# A helical minibinder against a Vibrio MmcQ/YjbR protein

The target is an MmcQ/YjbR family DNA-binding protein from Vibrio, possibly a single domain of it. The site spans a helical face and a neighboring surface of strands and loops.

Target sequence: MNIKELEQFLDTFMCAESSFPFGPEALVFKIKGKMFAVLAQRHGREYVSLKVAPEDGEVLTSQFTDITPGYHLNKRHWITVYFNGDVEDGFVQDLCERSYDLVVAKLTKAQRISLGYQ

Starting binder, 91 residues: QPPPEPLDEEDLEIIYFLLIIIMRLLEILRQFQQNQGQNGENREEQQRAKQYAIRILLILHRYLRRYIGEEDDDDDDDEEEYRRQLRRYRQ

Co-folded model of the target and the binder:
Amino acid sequence: MNIKELEQFLDTFMCAESSFPFGPEALVFKIKGKMFAVLAQRHGREYVSLKVAPEDGEVLTSQFTDITPGYHLNKRHWITVYFNGDVEDGFVQDLCERSYDLVVAKLTKAQRISLGYQ
Amino acid sequence: QPPPEPLDEEDLEIIYFLLIIIMRLLEILRQFQQNQGQNGENREEQQRAKQYAIRILLILHRYLRRYIGEEDDDDDDDEEEYRRQLRRYRQ
Repeated sequence: MNIKELEQFLDTFMCAESSFPFGPEALVFKIKGKMFAVLAQRHGREYVSLKVAPEDGEVLTSQFTDITPGYHLNKRHWITVYFNGDVEDGFVQDLCERSYDLVVAKLTKAQRISLGYQ
Repeated sequence: QPPPEPLDEEDLEIIYFLLIIIMRLLEILRQFQQNQGQNGENREEQQRAKQYAIRILLILHRYLRRYIGEEDDDDDDDEEEYRRQLRRYRQ
């Protein structure tokens, strides 16, 4: 998997918007102005940074070599997942969905209604 | 903050199903442990089984958080934090 493939997957998420708020090296996905994924590379390795529940982040970083605390982000609430390592592509996609859902769950009722949720 | 939502019958059925899958995965891992990596393929299968067990545990944790109504202490402005860390990196 590479950044382009994951970008295409993330583009399918309802009302997700992508941009480069920090310059061209980091592609950021947001839902209603809230970040849920950052796609970039570091030392020649492509990665995605995602939101997690802190307890899940502790488990994930302890069990996978290629999952670390969030690079440039809050280390309790974000993880960084390097591609093509000990994390299968399907699990990376699953973690993306979980990050999106976590952020959507914290939106106000008015914001969720504007997404088409009841 | 709104009160936690109770688990309905559908949620309980999903949790029960996930617990059954976890029990099967734990038995698979126990069998691998008894055979102690006869070759690289056994180790790879152990890693795959571990990954599936973790994926299911994350799903169960999400249901538990809904039931307990656990407060989220994430008040960070993630965009400002990222910019702040970028400035430190670039000096």

Binder helix 2 lies against target Asp56, Gln63, Phe64 and Phe91. An acidic loop leads into helix 3, which meets target Phe22, His72 and Leu73. All structures here are computed, and each verdict on binding is a prediction from a modeled interface, with nothing measured. Every mutant is built on and compared with the template, the best design so far. Mutations are always in the binder.

## The Phe91 patch and the acidic loop

The first mutant is Gln51Met/Asp73Ser/Asp76Thr/Asp78Met. Gln51 rests on target Phe64 and Phe91 and hydrogen-bonds to the Glu88 backbone. Asp73 pairs with target Arg76, Asp76 has no steady partner, and Asp78 binds target Lys51 and Trp78. The set is expected to reduce affinity greatly. No reliable pose emerges, perhaps because several polar links disappear together.

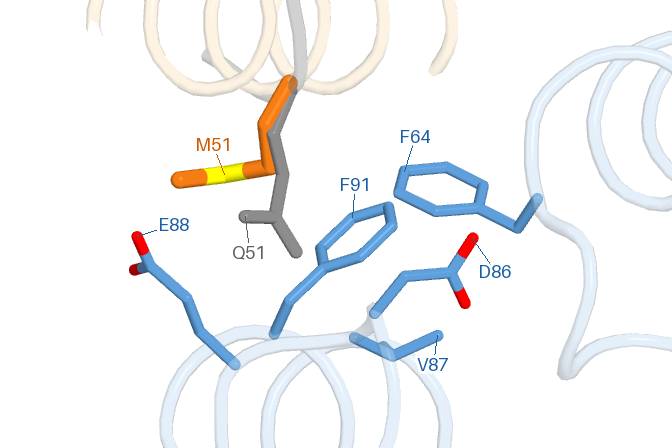
Gln51Met near target Phe64, Glu88 and Phe91, with the old side chain gray, the new one orange and target residues blue. Only one of the repeated predictions is pictured each time, with dashes for its possible hydrogen bonds; only those that persist from model to model count as bonds in the text.

Arg65Tyr/Asp73Asn/Glu79Leu/Glu81Asp alters residues salt-bridged to target Glu55, Arg76 and Lys30, respectively, plus Glu81, which touches target Leu73. Predicted affinity falls. Leu79 spreads over target Pro21, Phe22 and Met35, but Tyr65 and Asp81 only graze the surface and Asn73 disengages. The added nonpolar contact apparently cannot repay the lost charge pairs.

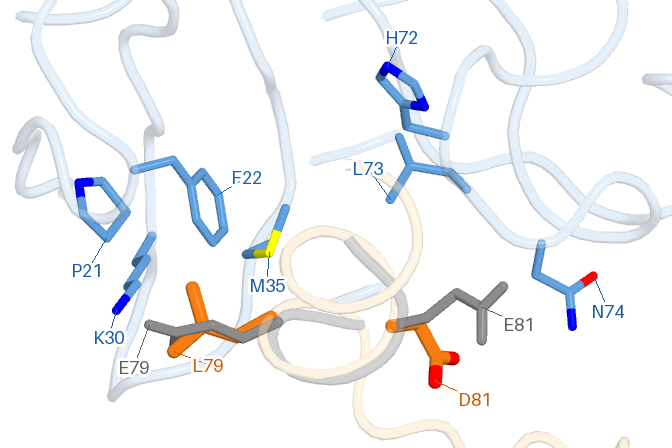
Glu79Leu and Glu81Asp with target Phe22, Lys30, Met35 and Leu73.

In Ile54Trp/Asp78Met/Glu79Tyr, the outgoing Ile54 sits against target Gln63 and Phe64, while the two acids pair with target Lys51 and Lys30. A large reduction in affinity is expected. The binder finds no dependable placement; crowding by the new rings and loss of both lysine pairings are plausible causes.

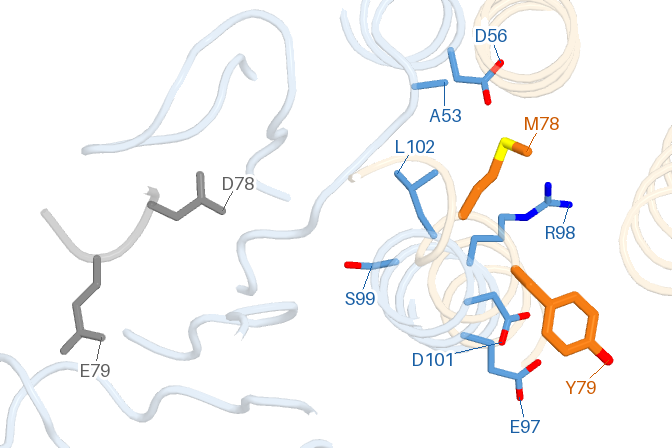
Asp78Met and Glu79Tyr, laid onto the template's pose, with target Asp56, Arg98 and Asp101.

Ile59Met/Asp78Met/Tyr82Met again replaces the partner of target Lys51 and Trp78. Ile59 brushes target Arg98, and Tyr82 covers target Phe22, Val38, His72 and Leu73. This mutant is expected to reduce affinity. Met59 changes little, and Met82 keeps the tyrosine's contacts except His72. Met78 lies against target Leu73, Asn74 and Trp78 but cannot supply the carboxylate's salt bridge or hydrogen bond, a likely cost.

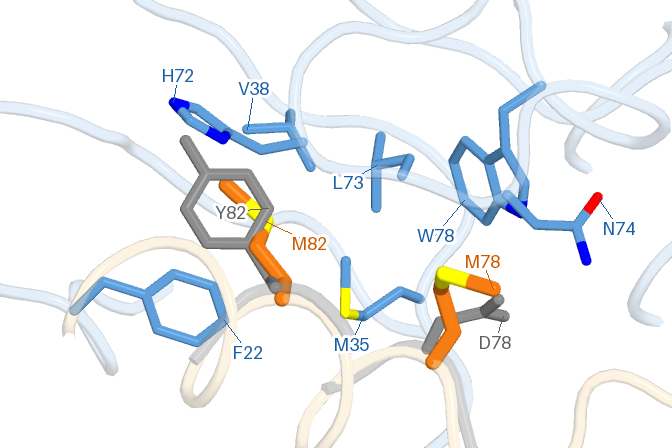
Tyr82Met and Asp78Met among target Phe22, Val38, Leu73 and Trp78.

## Helix 2 and the target's helical face

Next is Arg48Lys/Gln51Leu/Leu58Ile/Tyr89Phe. Arg48 skims target Glu88, Gln51 occupies the Phe91 patch, Leu58 nestles among target Asp56, Leu60, Phe91 and Arg98, and Tyr89 meets target His72. Affinity is expected to stay about the same, so the template stands. Leu51 retains only Phe91, Ile58 keeps Asp56 and Arg98, and Phe89 still meets His72. New contacts from binder Leu29 and Leu57 to target Gln63 and Val59 may offset the losses.

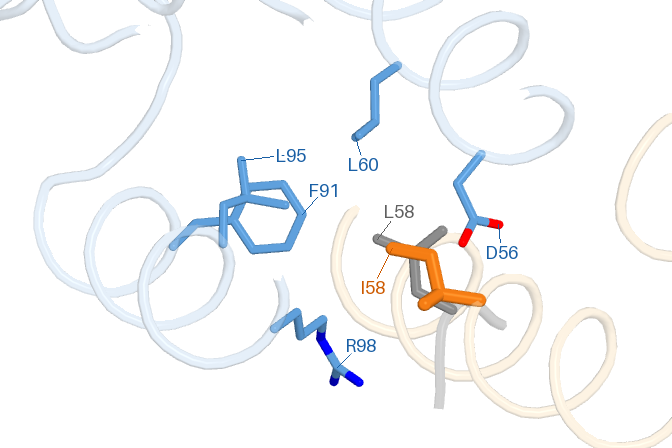
Leu58Ile with target Asp56, Leu60, Phe91 and Arg98.

Arg55Met/Arg83Lys/Leu86His replaces an arginine that lies on target Phe91 and pairs with Asp94, another that hydrogen-bonds to the target Pro21 backbone, and a leucine just reaching target Phe22 and His72. Expected affinity drops sharply. Met55 and Lys83 still touch their phenylalanines but lose the polar bonds, and binder Leu58 leaves target Phe91 and Arg98. Nonpolar contact alone may be insufficient at position 55.

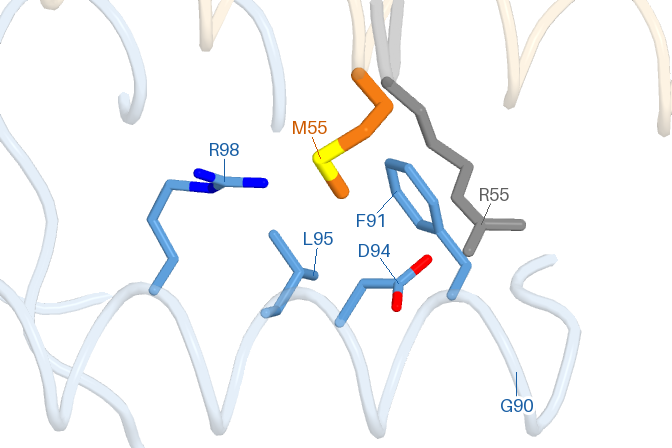
Arg55Met beside target Phe91, Asp94 and Arg98.

Leu58Ile/Glu79Asp/Tyr82Ser/Tyr89Asp revisits the leucine near target Phe91, the partner of target Lys30, and the tyrosines facing target Phe22 and His72. Together these are expected to reduce affinity severely. The pose is uncertain. Since Ile58 was tolerated earlier, suspicion falls on helix 3, where small polar groups replace broad rings.

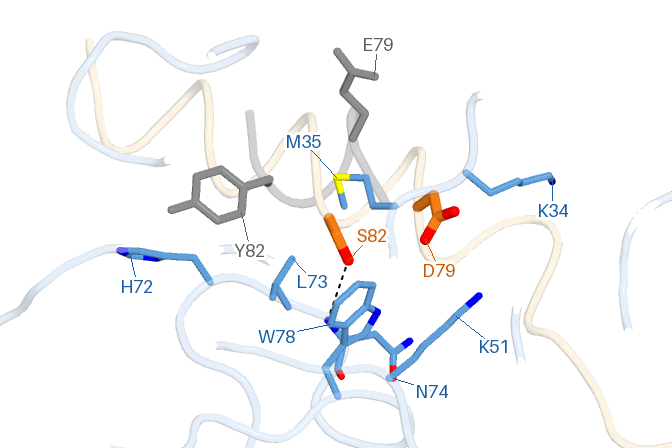
Tyr82Ser and Glu79Asp with target Met35, His72, Leu73 and Trp78.

With Tyr52Leu/Arg65Asn/Glu81Gln, Tyr52 has no contact to lose, Arg65 pairs with target Glu55, and Glu81 touches target Leu73. No appreciable change in affinity is expected, and the template is kept. Gln81 preserves its contact while Asn65 makes none, suggesting that the Glu55 salt bridge is dispensable.

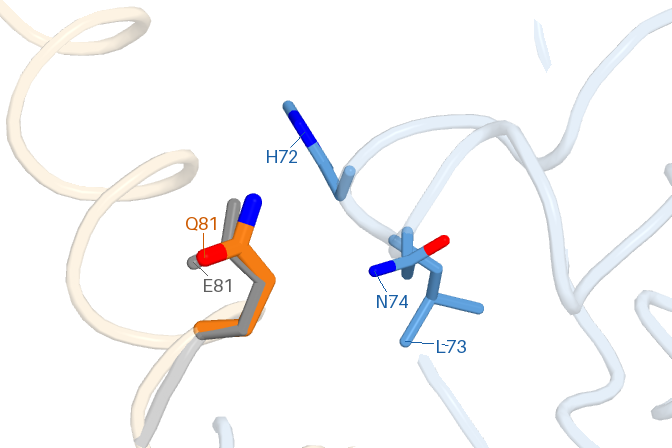
Glu81Gln beside target His72, Leu73 and Asn74.

## The connecting loop and its flanking helices

Gln51His/Asp72Tyr/Asp74Tyr/Tyr82Met changes the glutamine on the Phe91 patch, two loop acids paired with target Lys106 (Asp74 also with Lys51), and the tyrosine over target Phe22. The combination is expected to enhance affinity and becomes the template. His51 keeps the bond to the target Glu88 backbone and adds Val87. Tyr72 covers target Val52, Ala53, Pro54 and Leu102, Tyr74 meets target Lys51, Asn74 and His77, and Met82 holds target Phe22, Val38 and Leu73. Buried rings may be worth more than exposed salt bridges, though no single mutation can be credited. The recurrence of Met82 points to Asp78Met as the earlier liability.

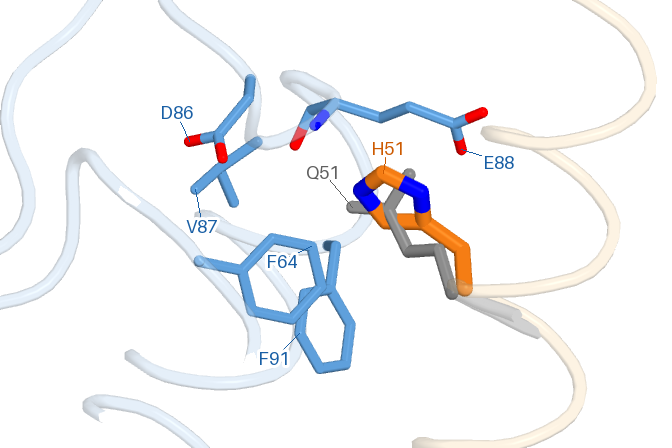
Gln51His with target Phe64, Val87, Glu88 and Phe91.

Arg48Phe/Arg55Glu/Arg62Tyr removes arginines that respectively graze target Glu88, pair with target Asp94, and sit close to the like-charged target Arg98. The prediction is reduced affinity. Neither new ring finds a steady partner. Glu55 still touches target Phe91 but puts a negative charge beside Asp94, probably turning attraction into repulsion.

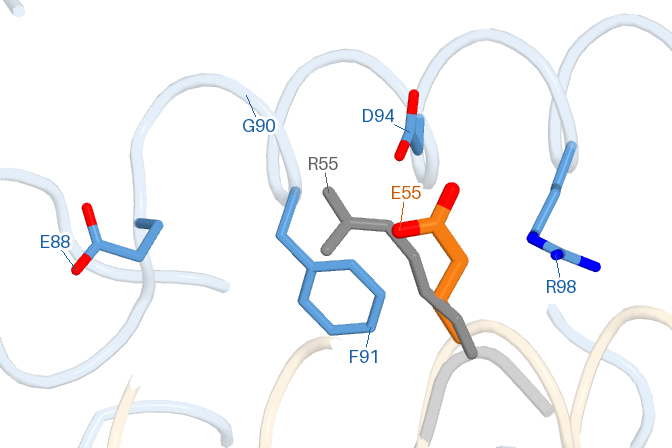
Arg55Glu near target Phe91 and Asp94.

In Leu26Ile/Lys50Pro/Asp78Lys/Gln85Ser, the original Leu26 and Lys50 contact target Gln63, Asp78 pairs with target Lys51, and Gln85 hydrogen-bonds to the target Leu73 backbone. Affinity is expected to fall steeply. Modeling settles on no trustworthy complex. Proline may distort helix 2, and Lys78 would face a like charge.

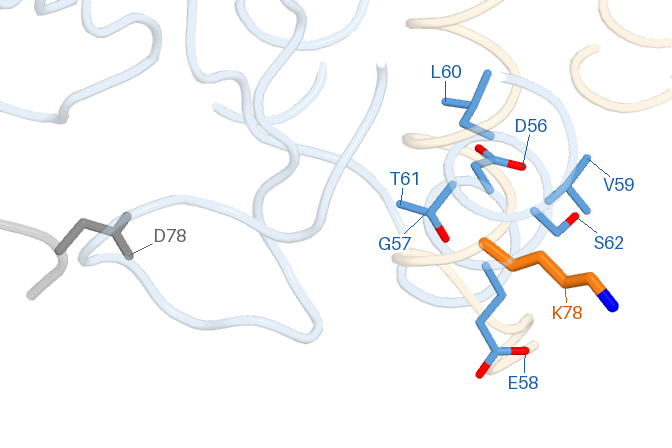
Asp78Lys, laid onto the template's pose, with target Asp56, Val59 and Leu60.

His61Glu/Glu79Asn/Met82Ser/Gln85Asp affects a hydrogen bond to target Asp56, the salt bridge to target Lys30, and contacts around target Phe22 and Leu73. This set is expected to reduce affinity heavily. Again the placement is unresolved. Glu61 would approach the acidic target Glu55 and Asp56, and serine is probably too small to replace Met82.

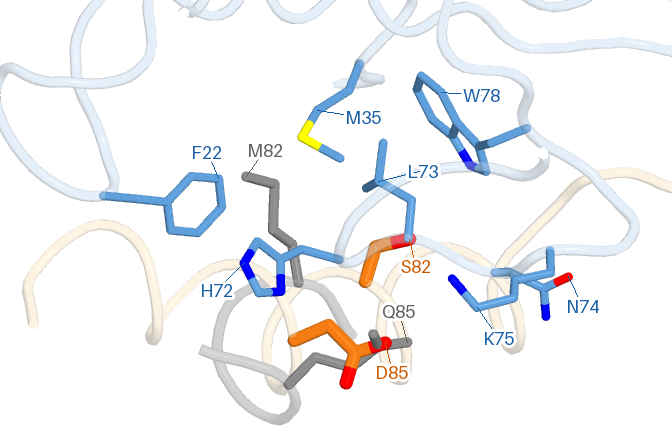
Met82Ser and Gln85Asp with target Phe22, His72 and Leu73.

## Helix 3 and the Phe22 and His72 loops

Arg62Met/Asp73Glu/Glu81Asp/Tyr89Pro starts from Arg62 near target Arg98, Asp73 now paired with target Lys106, Glu81 lightly touching target His72 and Asn74, and Tyr89 on target His72. A major loss of affinity is predicted. Met62 settles against Arg98 and Glu73 keeps its salt bridge, but Pro89 abandons His72 and binder Lys50 loses target Gln63 and Phe64. Proline may disturb the end of helix 3, though the distant loss is unexplained.

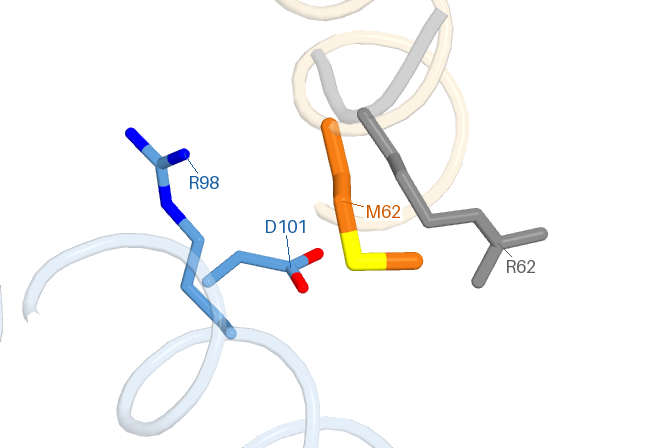
Arg62Met with target Arg98 and Asp101, the old binder laid onto the new pose.

For Leu57Ala/Arg83Trp/Arg90Ser, the existing partners are target Val59, the Pro21 backbone and Phe22, and Glu25, in that order. The mutant is expected to reduce affinity substantially. Ala57 and Ser90 lose contact, Trp83 touches Phe22 without the hydrogen bond, and binder Leu58 leaves target Phe91. Small losses on both helices probably add up.

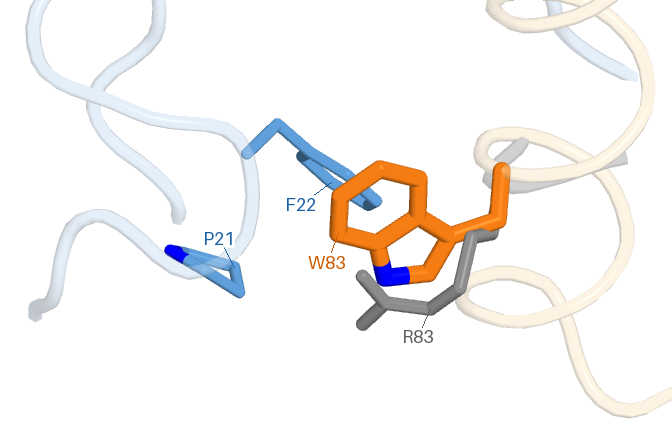
Arg83Trp beside target Pro21 and Phe22.

Leu12Ile/Glu81Trp/Gln85Ser involves Leu12, which has no steady target contact, Glu81 at the fringe of target His72 and Asn74, and Gln85 on target His72 and Leu73. These mutations are expected to enhance affinity, and all enter the template. Trp81 lies against target Leu73 and Asn74, Ser85 hydrogen-bonds to target His72, and Ile12 stays uninvolved. The large ring and small neighbor may fit this loop as a pair, although their effects are not separated.

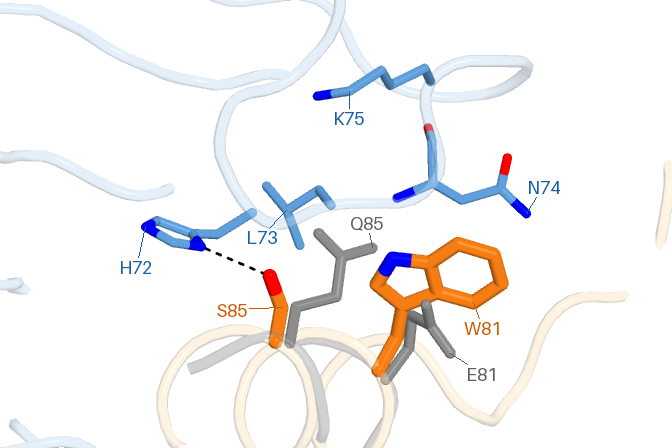
Gln85Ser and Glu81Trp along target His72, Leu73 and Asn74.

Lys50Asn/Ile59Asp/Trp81Leu/Arg83Ile replaces the lysine bonded to the target Gln63 backbone, the isoleucine near target Arg98, the new tryptophan on target Leu73, and the arginine on target Phe22. Computed affinity declines markedly. Asp59 gains a salt bridge to Arg98 and Ile83 keeps Phe22, but Asn50 and Leu81 hardly reach the target. Their shorter reach likely outweighs the gain.

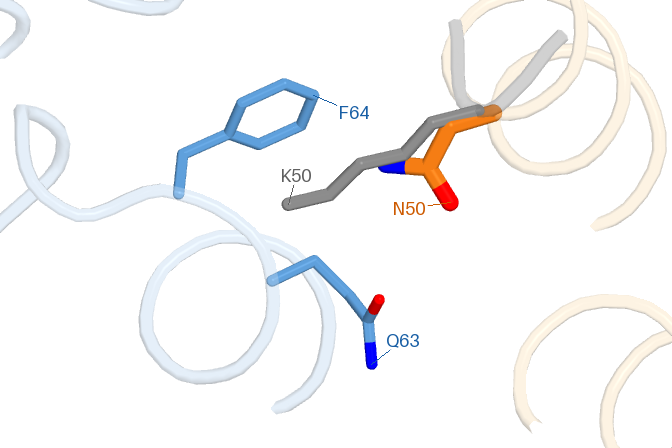
Lys50Asn near target Gln63 and Phe64.

## Around target Asp94 and Trp78

In Arg55Val/Asp78Ser/Leu86His, Arg55 pairs with target Asp94, Asp78 binds target Lys51 and Trp78, and Leu86 now rests on target Phe22 and His72. The expected reduction in affinity is large. No convincing pose forms, consistent with earlier setbacks when either charged residue was replaced.

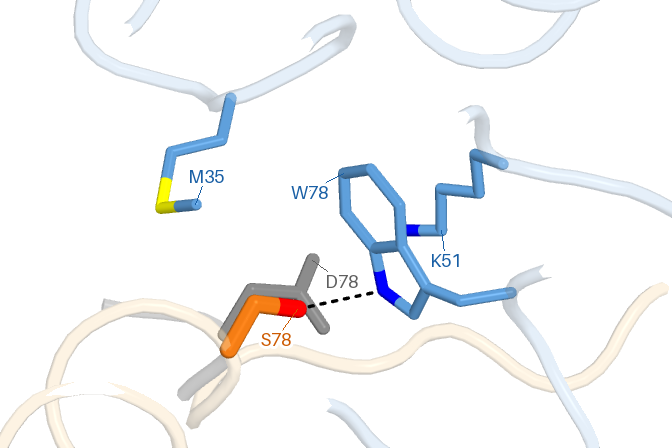
Asp78Ser with target Met35, Lys51 and Trp78.

Arg48Ala/Arg55Ser/Leu58Tyr/Arg83Phe removes arginines at target Glu88, Asp94 and Phe22, along with the leucine among target Asp56, Phe91 and Arg98. It is expected to reduce affinity greatly. The complex cannot be placed with confidence. Ser55 cannot form the salt bridge, and tyrosine may overfill the leucine's space.

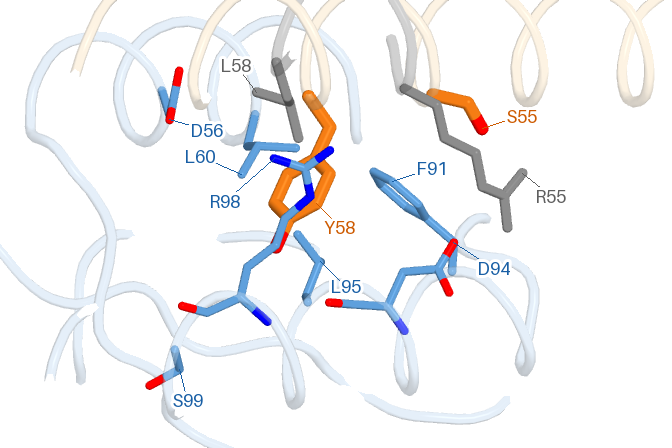
Leu58Tyr and Arg55Ser, laid onto the template's pose, with target Phe91, Asp94 and Arg98.

## What the target wants

The best design carries Leu12Ile/Gln51His/Asp72Tyr/Asp74Tyr/Glu81Trp/Tyr82Met/Gln85Ser. It is expected to enhance affinity greatly over the start, with a confidently modeled interface in which Tyr72 rests on target Pro54 and Tyr74 on target Lys106.

Final sequence: QPPPEPLDEEDIEIIYFLLIIIMRLLEILRQFQQNQGQNGENREEQQRAKHYAIRILLILHRYLRRYIGEEYDYDDDDEEWMRRSLRRYRQ

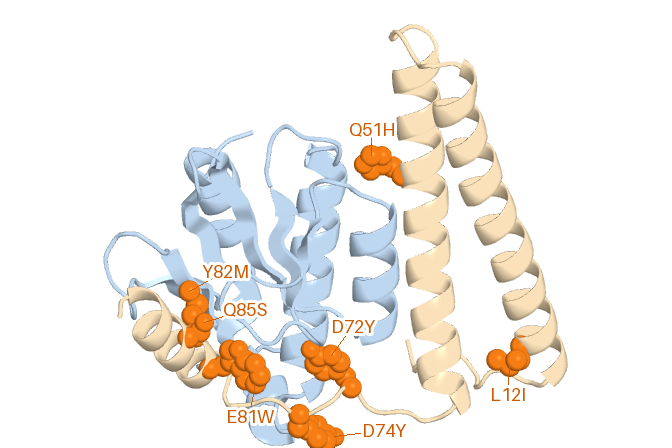
The final complex, target pale blue and binder pale orange, with side chains that differ from the start as orange spheres.

Because mutations came in groups, preferences at single positions are inferences. On helix 2, the predictions favor Lys50 reaching target Gln63, a histidine at 51 that both packs and hydrogen-bonds, and Arg55 spanning target Phe91 and Asp94. Medium aliphatic side chains suit 54, 57 and 58, while Arg65 appears optional. In the loop, tyrosines at 72 and 74 can replace acids.

On helix 3, the predictions favor Asp78 for target Lys51 and Trp78, Glu79 for target Lys30, and Trp81 with Ser85 along the target His72 loop. Position 82 suits a sizable hydrophobic side chain, 83 an arginine, 86 a leucine and 89 an aromatic ring. The models argue against helix prolines, serine at 82, bulky rings at 54 or 58, and removing or reversing the charges at 55 and 78.